The target was a GatB/YqeY domain-containing protein from Candidatus Nomurabacteria, or possibly one domain of it. Its site was largely helical, spanning stretches near both ends of the chain and a short loop.

Target sequence: MLHEQVKNGVKEAMLAKDAGLLKARRNILAAFTNELVAQKRKPIESLSDEEALKVIERMVKKAKKAIEMFKQGGRADLVAEEEAEIKIFESYLSR

Starting nanobody: DVQLQASGGGSVQAGGSLRLSCVASQNVSTFNSVGWYRQVPGSQRERVALIFGGYTFYAGSVEGRFTISRDNAKNSIYLQMNNLKPEDSAVYYCRAEKDRSYWGQGTQVTVSS

In silico complex, binder last:
């Protein structure tokens, strides 16, 4: 299950000392928890793969909008970091 | 139960090229991600290259010089290293992520000026 894969992936990124993967995976996991809460479900539940993919798709859309705002605001320093994170989100979607 | 065997390291002059190989005991298409990491004695291990979900990621210091690839038919992961610099000298480890991380034993790359 994708939800459990992301949860396990947080641990594995920490052990690998891969800060970029760790940050991105923590953000995905937090968004999964927020989705459960928004649906008035227990935080200990797991999203279905369909639900989890939809959450990640929304994260990509939101992150792309943030990139455009950073570009318009002259924050090129933040664009590169956000682009790297989006690639990780999209890596889950391309399966 | 996943075993990774890294090879292809060696000594080369600055500006030279090396190709690292990592052979997996399982079909590499079953891994969530595959990558190369390197470590210099006294420093923390750093990510050099990663393949995840059809995307590639590179450390800024190697961008444009290194290329990660995989060959599913040969259960192999490669790192092509071009225009090598002395600061690229390190032990290189391949990594595969599935249910957990699996690591190769490492292969030494030494770049002399």
């Amino acid at each position: 299950m994708l939800h459990e894969q992301v949860k396990n992936g947080v641990k594995e990124a920490m052990l690998a000392k891969d800060a970029g993967l760790l940050k991105a995976r923590r953000n995905i996991l937090a968004a999964f928890t927020n989705e459960l809460v928004a649906q008035k479900r227990k935080p200990i539940e797991s999203l279905s793969d369909e639900e989890a993919l939809k959450v990640i798709e929304r994260m990509v859309k939101k992150a792309k909008k943030a990139i455009e705002m950073f570009k318009q605001g002259g924050r090129a320093d933040l664009v590169a970091e956000e682009e790297a994170e989006i690639k990780i989100f999209e890596s889950y979607l391309s399966r | 139960d996943v075993q990774l065997q890294a090879s292809g390291g060696g000594s080369v002059q600055a500006g030279g090229s090396l190709r690292l190989s990592c052979v997996a005991s399982q079909n590499v298409s079953t891994f969530n991600s595959v990558g190369w990491y390197r470590q210099v004695p006294g420093s923390q291990r750093e990510r050099v290259a990663l393949i995840f979900g059809g995307y590639t990621f590179y450390a800024g210091s190697v961008e444009g010089r290194f290329t990660i690839s995989r060959d599913n038919a040969k259960n192999s992961i490669y790192l092509q290293m071009n225009n090598l610099k002395p600061e690229d000298s390190a032990v290189y480890y391949c990594r595969a992520e599935k249910d957990r991380s699996y690591w190769g034993q490492g292969t030494q790359v030494t770049v002399s000026s």

Residues are numbered sequentially along each chain, not by an antibody scheme. All structures, and every verdict on binding, were computed rather than measured. Each mutant was built on the best design so far, the template, and compared with it.

The first mutant was S101F, in CDR3, where the serine hydrogen-bonded to target E12. It was predicted to underperform the template by a wide margin. No reliable binding pose emerged, so whether the lost hydroxyl or the added bulk mattered was unclear.

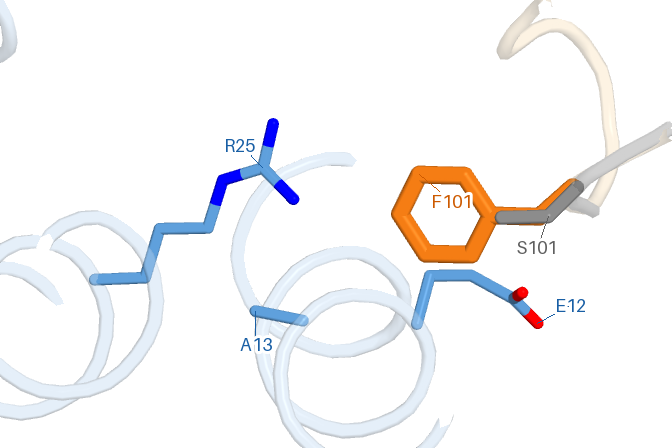
S101F on the template's pose beside target E12, A13 and R25, with the old side chain gray, the new one orange and target residues blue. Dashes in these pictures mark polar contacts in a single prediction; the discussion ignores those that don't recur across predictions.

F57Y altered a CDR2 ring that rested against target K87 and I88. It was predicted to reduce affinity sharply. The complex could not be modelled with confidence; perhaps a hydroxyl was hard to accommodate against these largely aliphatic side chains.

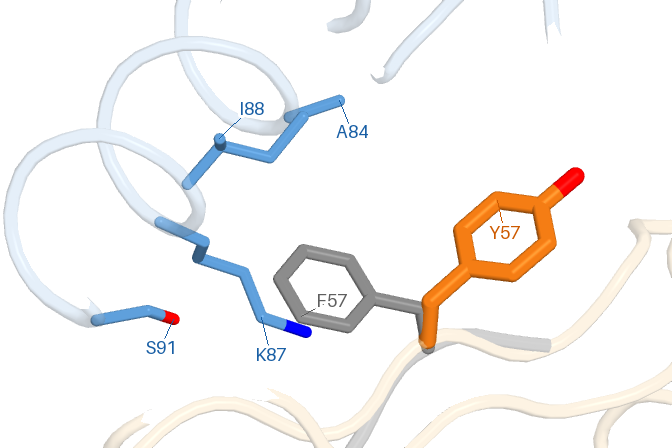
F57Y on the template's pose beside target K87 and I88.

N32S shortened a CDR1 residue that packed against and hydrogen-bonded to the target's terminal R95. In the prediction, it seemed to hurt binding. Its placement was uncertain, leaving no contacts to explain why.

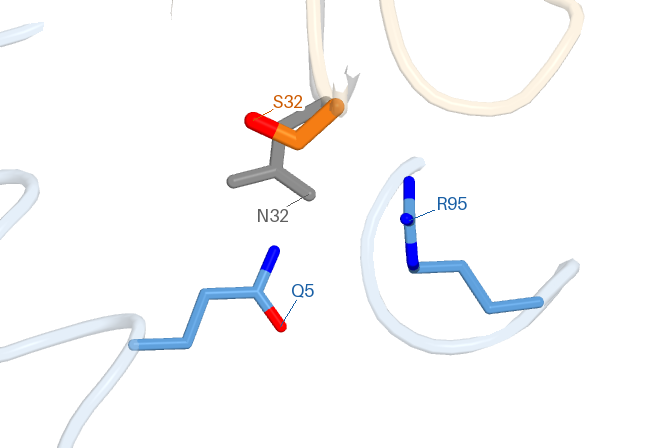
N32S near target Q5 and R95.

L50M changed the CDR2 leucine lying against target L21. The computed verdict was improved binding, and this became the template. Methionine kept that contact, while binder N32 lost a hydrogen bond to target R95. The flexible, nonpolar chain may have fitted L21 better, though the contacts showed no obvious gain.

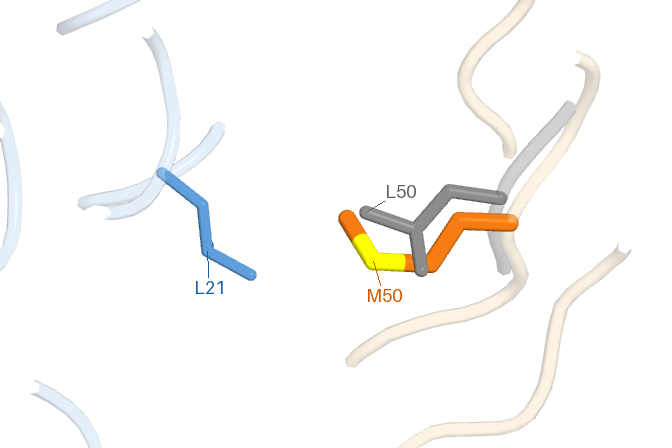
L50M beside target L21.

F57L replaced the ring on target K87 and I88 with an aliphatic side chain. Its predicted effect was to weaken binding greatly. No dependable pose was found. Taken with the tyrosine result, this suggested a need for phenylalanine's flat, nonpolar shape.

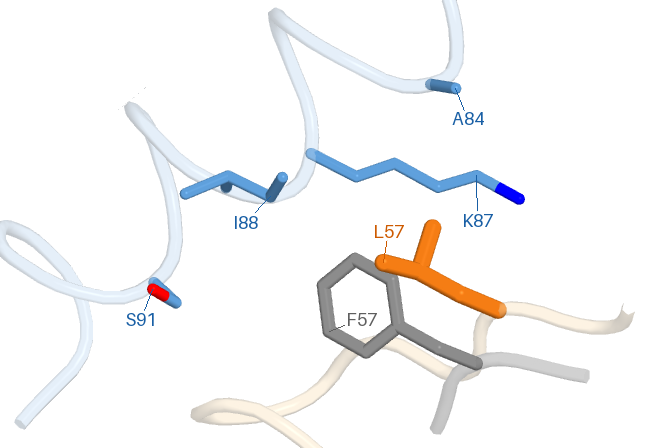
F57L near target K87 and I88.

F52I changed a CDR2 residue that packed against target S91 and Y92 and made a backbone hydrogen bond to S91. It was predicted to fall short of the template. Isoleucine retained only the S91 packing, probably lacking the reach for Y92. New contacts from binder Y55 to target E90 and binder F57 to target A84 apparently did not compensate.

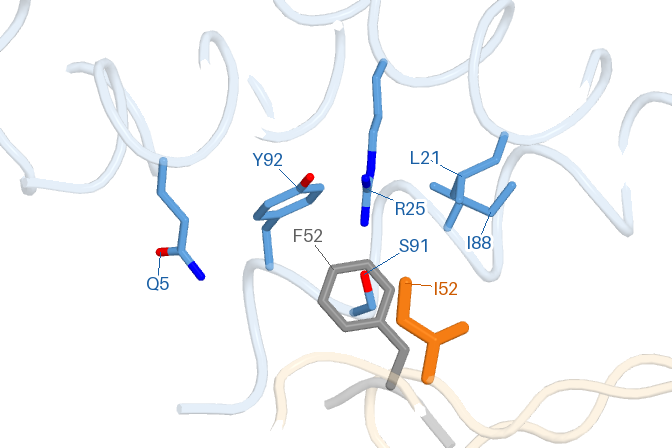
F52I among target L21, I88, S91 and Y92.

N32D+S101F paired substitutions at an asparagine that now only grazed target Q5 and the serine bonded to target E12. The pair was predicted to enhance affinity, and both were carried forward. D32 hydrogen-bonded to Q5, while F101 kept the backbone bond to E12 and packed against E12 and target A16. Binder R100 also settled against E12, and binder R95 no longer lay close to the like-charged target R25. Covering nonpolar helix surface plausibly helped, but S101F alone had fared badly before L50M, so neither substitution could take sole credit.

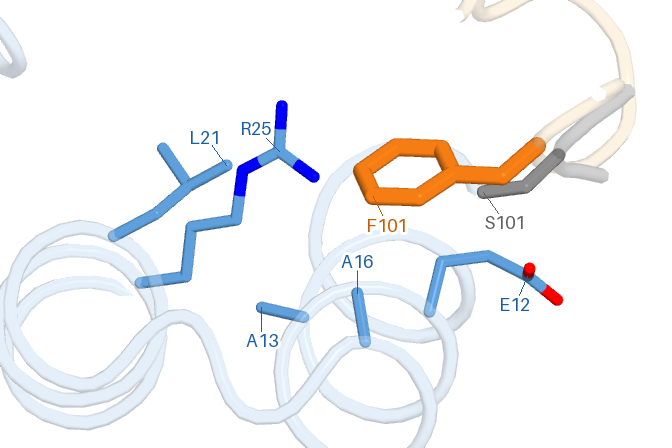
S101F beside target E12, A13 and A16.

D99G removed a CDR3 side chain that by then had no stable target contact. It seemed to help computed binding and joined the template. Glycine merely brushed target N8 and E12, and binder D32 lost its bond to target Q5. Removing an acid near E12, or freeing the loop backbone, may have been the benefit.

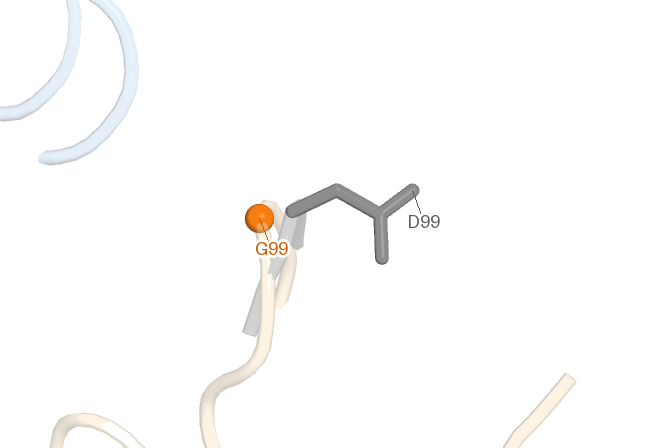
D99G, with no target residue close enough to draw.

E97D+R100I altered the CDR3 glutamate salt-bridged to target R25 and the arginine lying on target E12. The predicted result was much poorer binding, with no trustworthy pose. Aspartate may have been too short for the bridge, and isoleucine removed a positive charge beside E12, but the effects could not be separated.

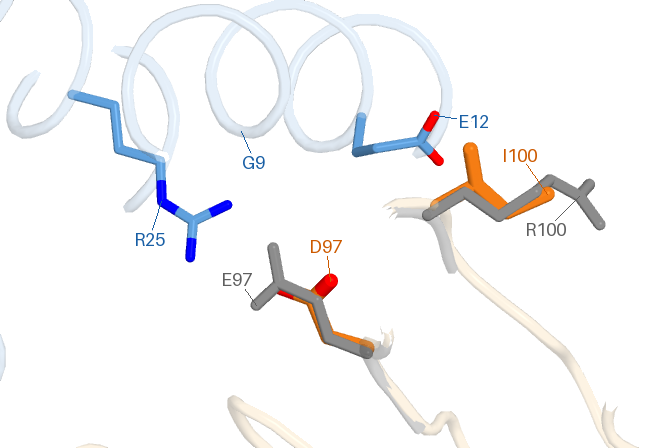
E97D+R100I on the template's pose near target E12 and R25.

R95E+G99Y changed CDR3 residues at the fringe of the interface, the arginine skimming target L21 and the glycine target N8 and E12. The modelled effect was a steep loss of binding. No convincing complex formed; either the charge reversal or bulk at position 99 could have disturbed the loop.

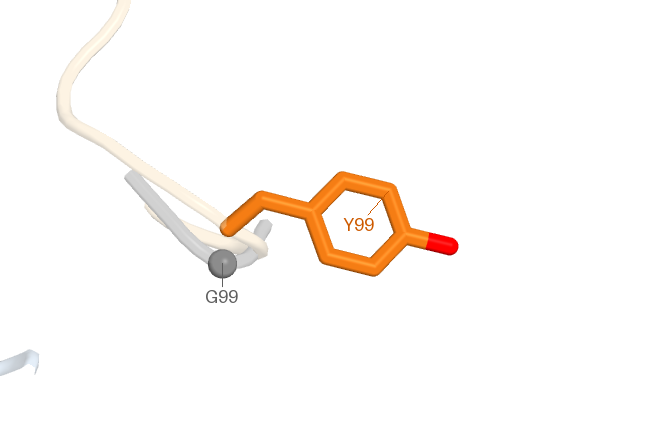
G99Y on the template's pose, with no target residue close enough to draw.

E97T changed only the glutamate paired with target R25. It was predicted to trail the template badly. The nanobody had no well-defined placement. As with the aspartate-containing mutant, the likeliest reading was that R25 needed an acid long enough to reach it.

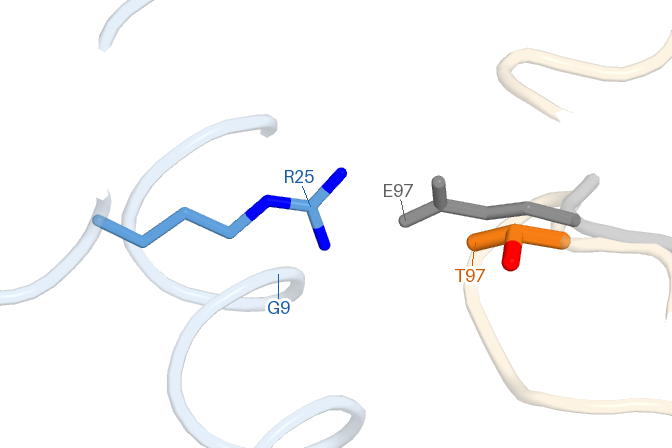
E97T on the template's pose near target G9 and R25.

F101A removed the ring covering target E12 and A16. It was predicted to reduce affinity markedly. Alanine still touched E12 but lost the backbone bond and A16. Binder R100 left E12 and binder R95 again approached target R25, although binder Q44 gained contact with target K17. In this template, the ring evidently helped hold CDR3 in place.

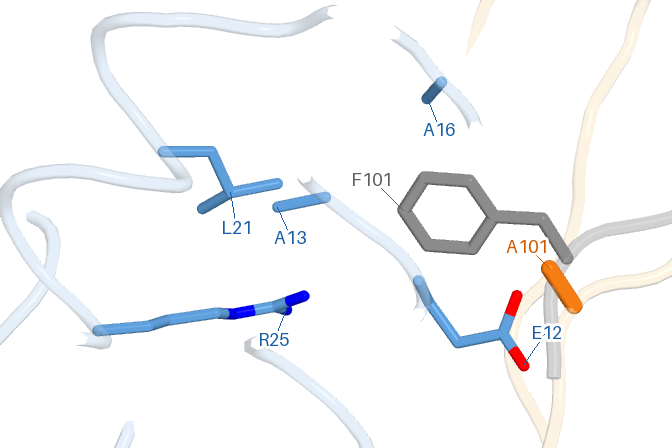
F101A beside target E12, A13 and A16.

T56G+F57E changed the threonine whose backbone bonded to target K87 and the ring on K87 and I88. By prediction, it seemed to hurt binding severely. G56 made no lasting contact, E57 only grazed target A84 and K87, and binder Y55 came off target S91. An acid near lysine apparently could not replace nonpolar packing, though glycine may also have loosened the loop.

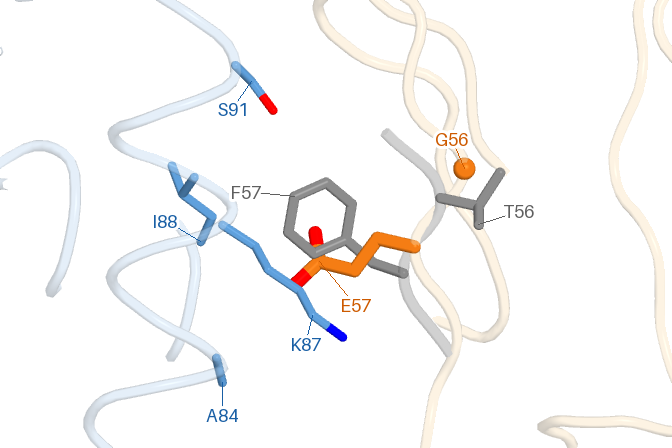
T56G+F57E near target A84, K87 and I88.

Y55M replaced the CDR2 tyrosine lying across target K87, E90 and S91. Predicted binding was essentially unaffected, and the template stayed. Methionine still packed against K87 and E90, suggesting that a ring was unnecessary here.

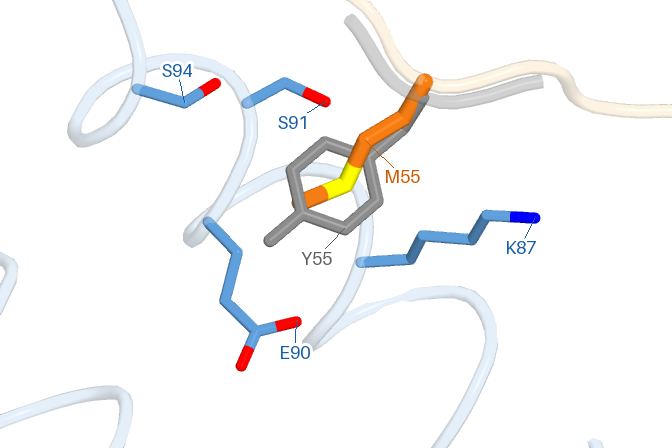
Y55M beside target K87, E90 and S91.

G53M added a side chain to the CDR2 glycine whose backbone bonded to target S94. Its computed effect was to weaken binding considerably. Yet the bond survived, and methionine added packing against target S91 and R95. The contacts did not explain the loss; the turn may have needed glycine's backbone freedom.

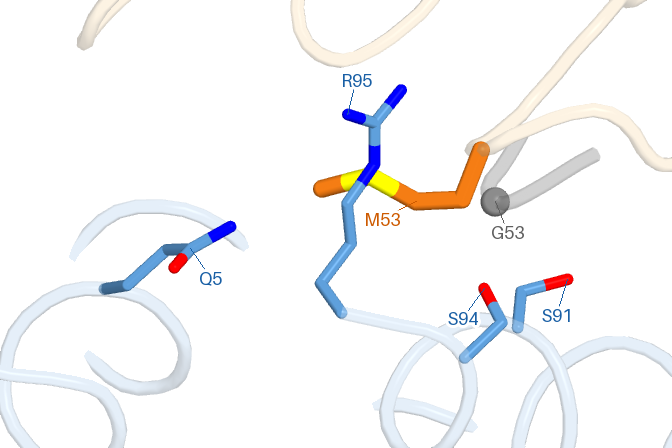
G53M near target S91, S94 and R95.

G54N+Y55Q changed a glycine just reaching target S94 and the tyrosine on target K87, E90 and S91. It was predicted roughly to match the template and was not retained. N54 hydrogen-bonded to S94 as binder G53 let go, and Q55 packed against K87 and S91, seemingly an even trade.

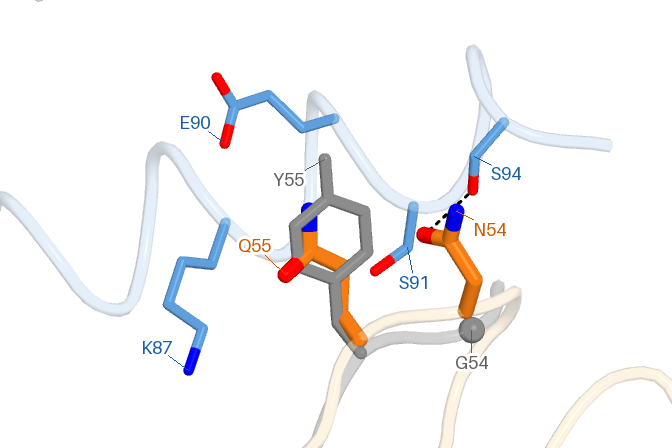
G54N+Y55Q beside target K87, E90, S91 and S94.

The best design was therefore N32D+L50M+D99G+S101F, with a confidently modelled interface and far better predicted binding than the starting nanobody.

Final sequence: DVQLQASGGGSVQAGGSLRLSCVASQNVSTFDSVGWYRQVPGSQRERVAMIFGGYTFYAGSVEGRFTISRDNAKNSIYLQMNNLKPEDSAVYYCRAEKGRFYWGQGTQVTVSS

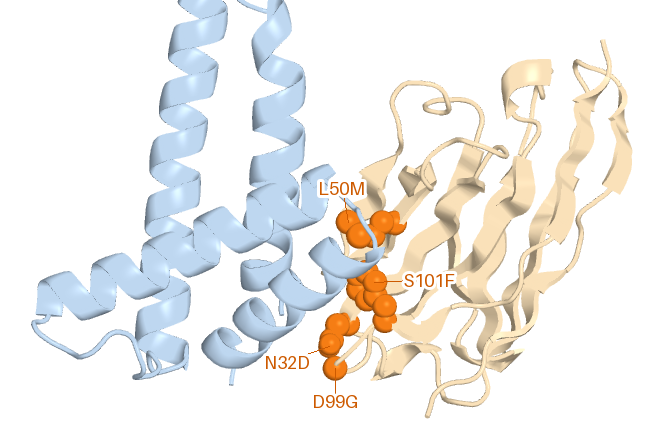
The final complex, target pale blue and nanobody pale orange, with substituted side chains as orange spheres.

Overall, the predictions favored nonpolar packing in CDR2: phenylalanine at 52 against target S91 and Y92, phenylalanine at 57 against K87 and I88, and methionine at 50 against L21. Glycine suited 53, whereas 55 accepted other long, neutral side chains. In CDR3 they favored glutamate at 97 for target R25, glycine at 99, and phenylalanine at 101 over E12 and A16, the last only in a background containing M50 and D32. Binder R100 also lay on E12. In the framework, Y37 and R47 engaged target D18 and W103 covered A16, but these were never varied. The changes to avoid, on these predictions, were shortening E97, replacing the phenylalanines, even F57 with tyrosine, and adding bulk at 53.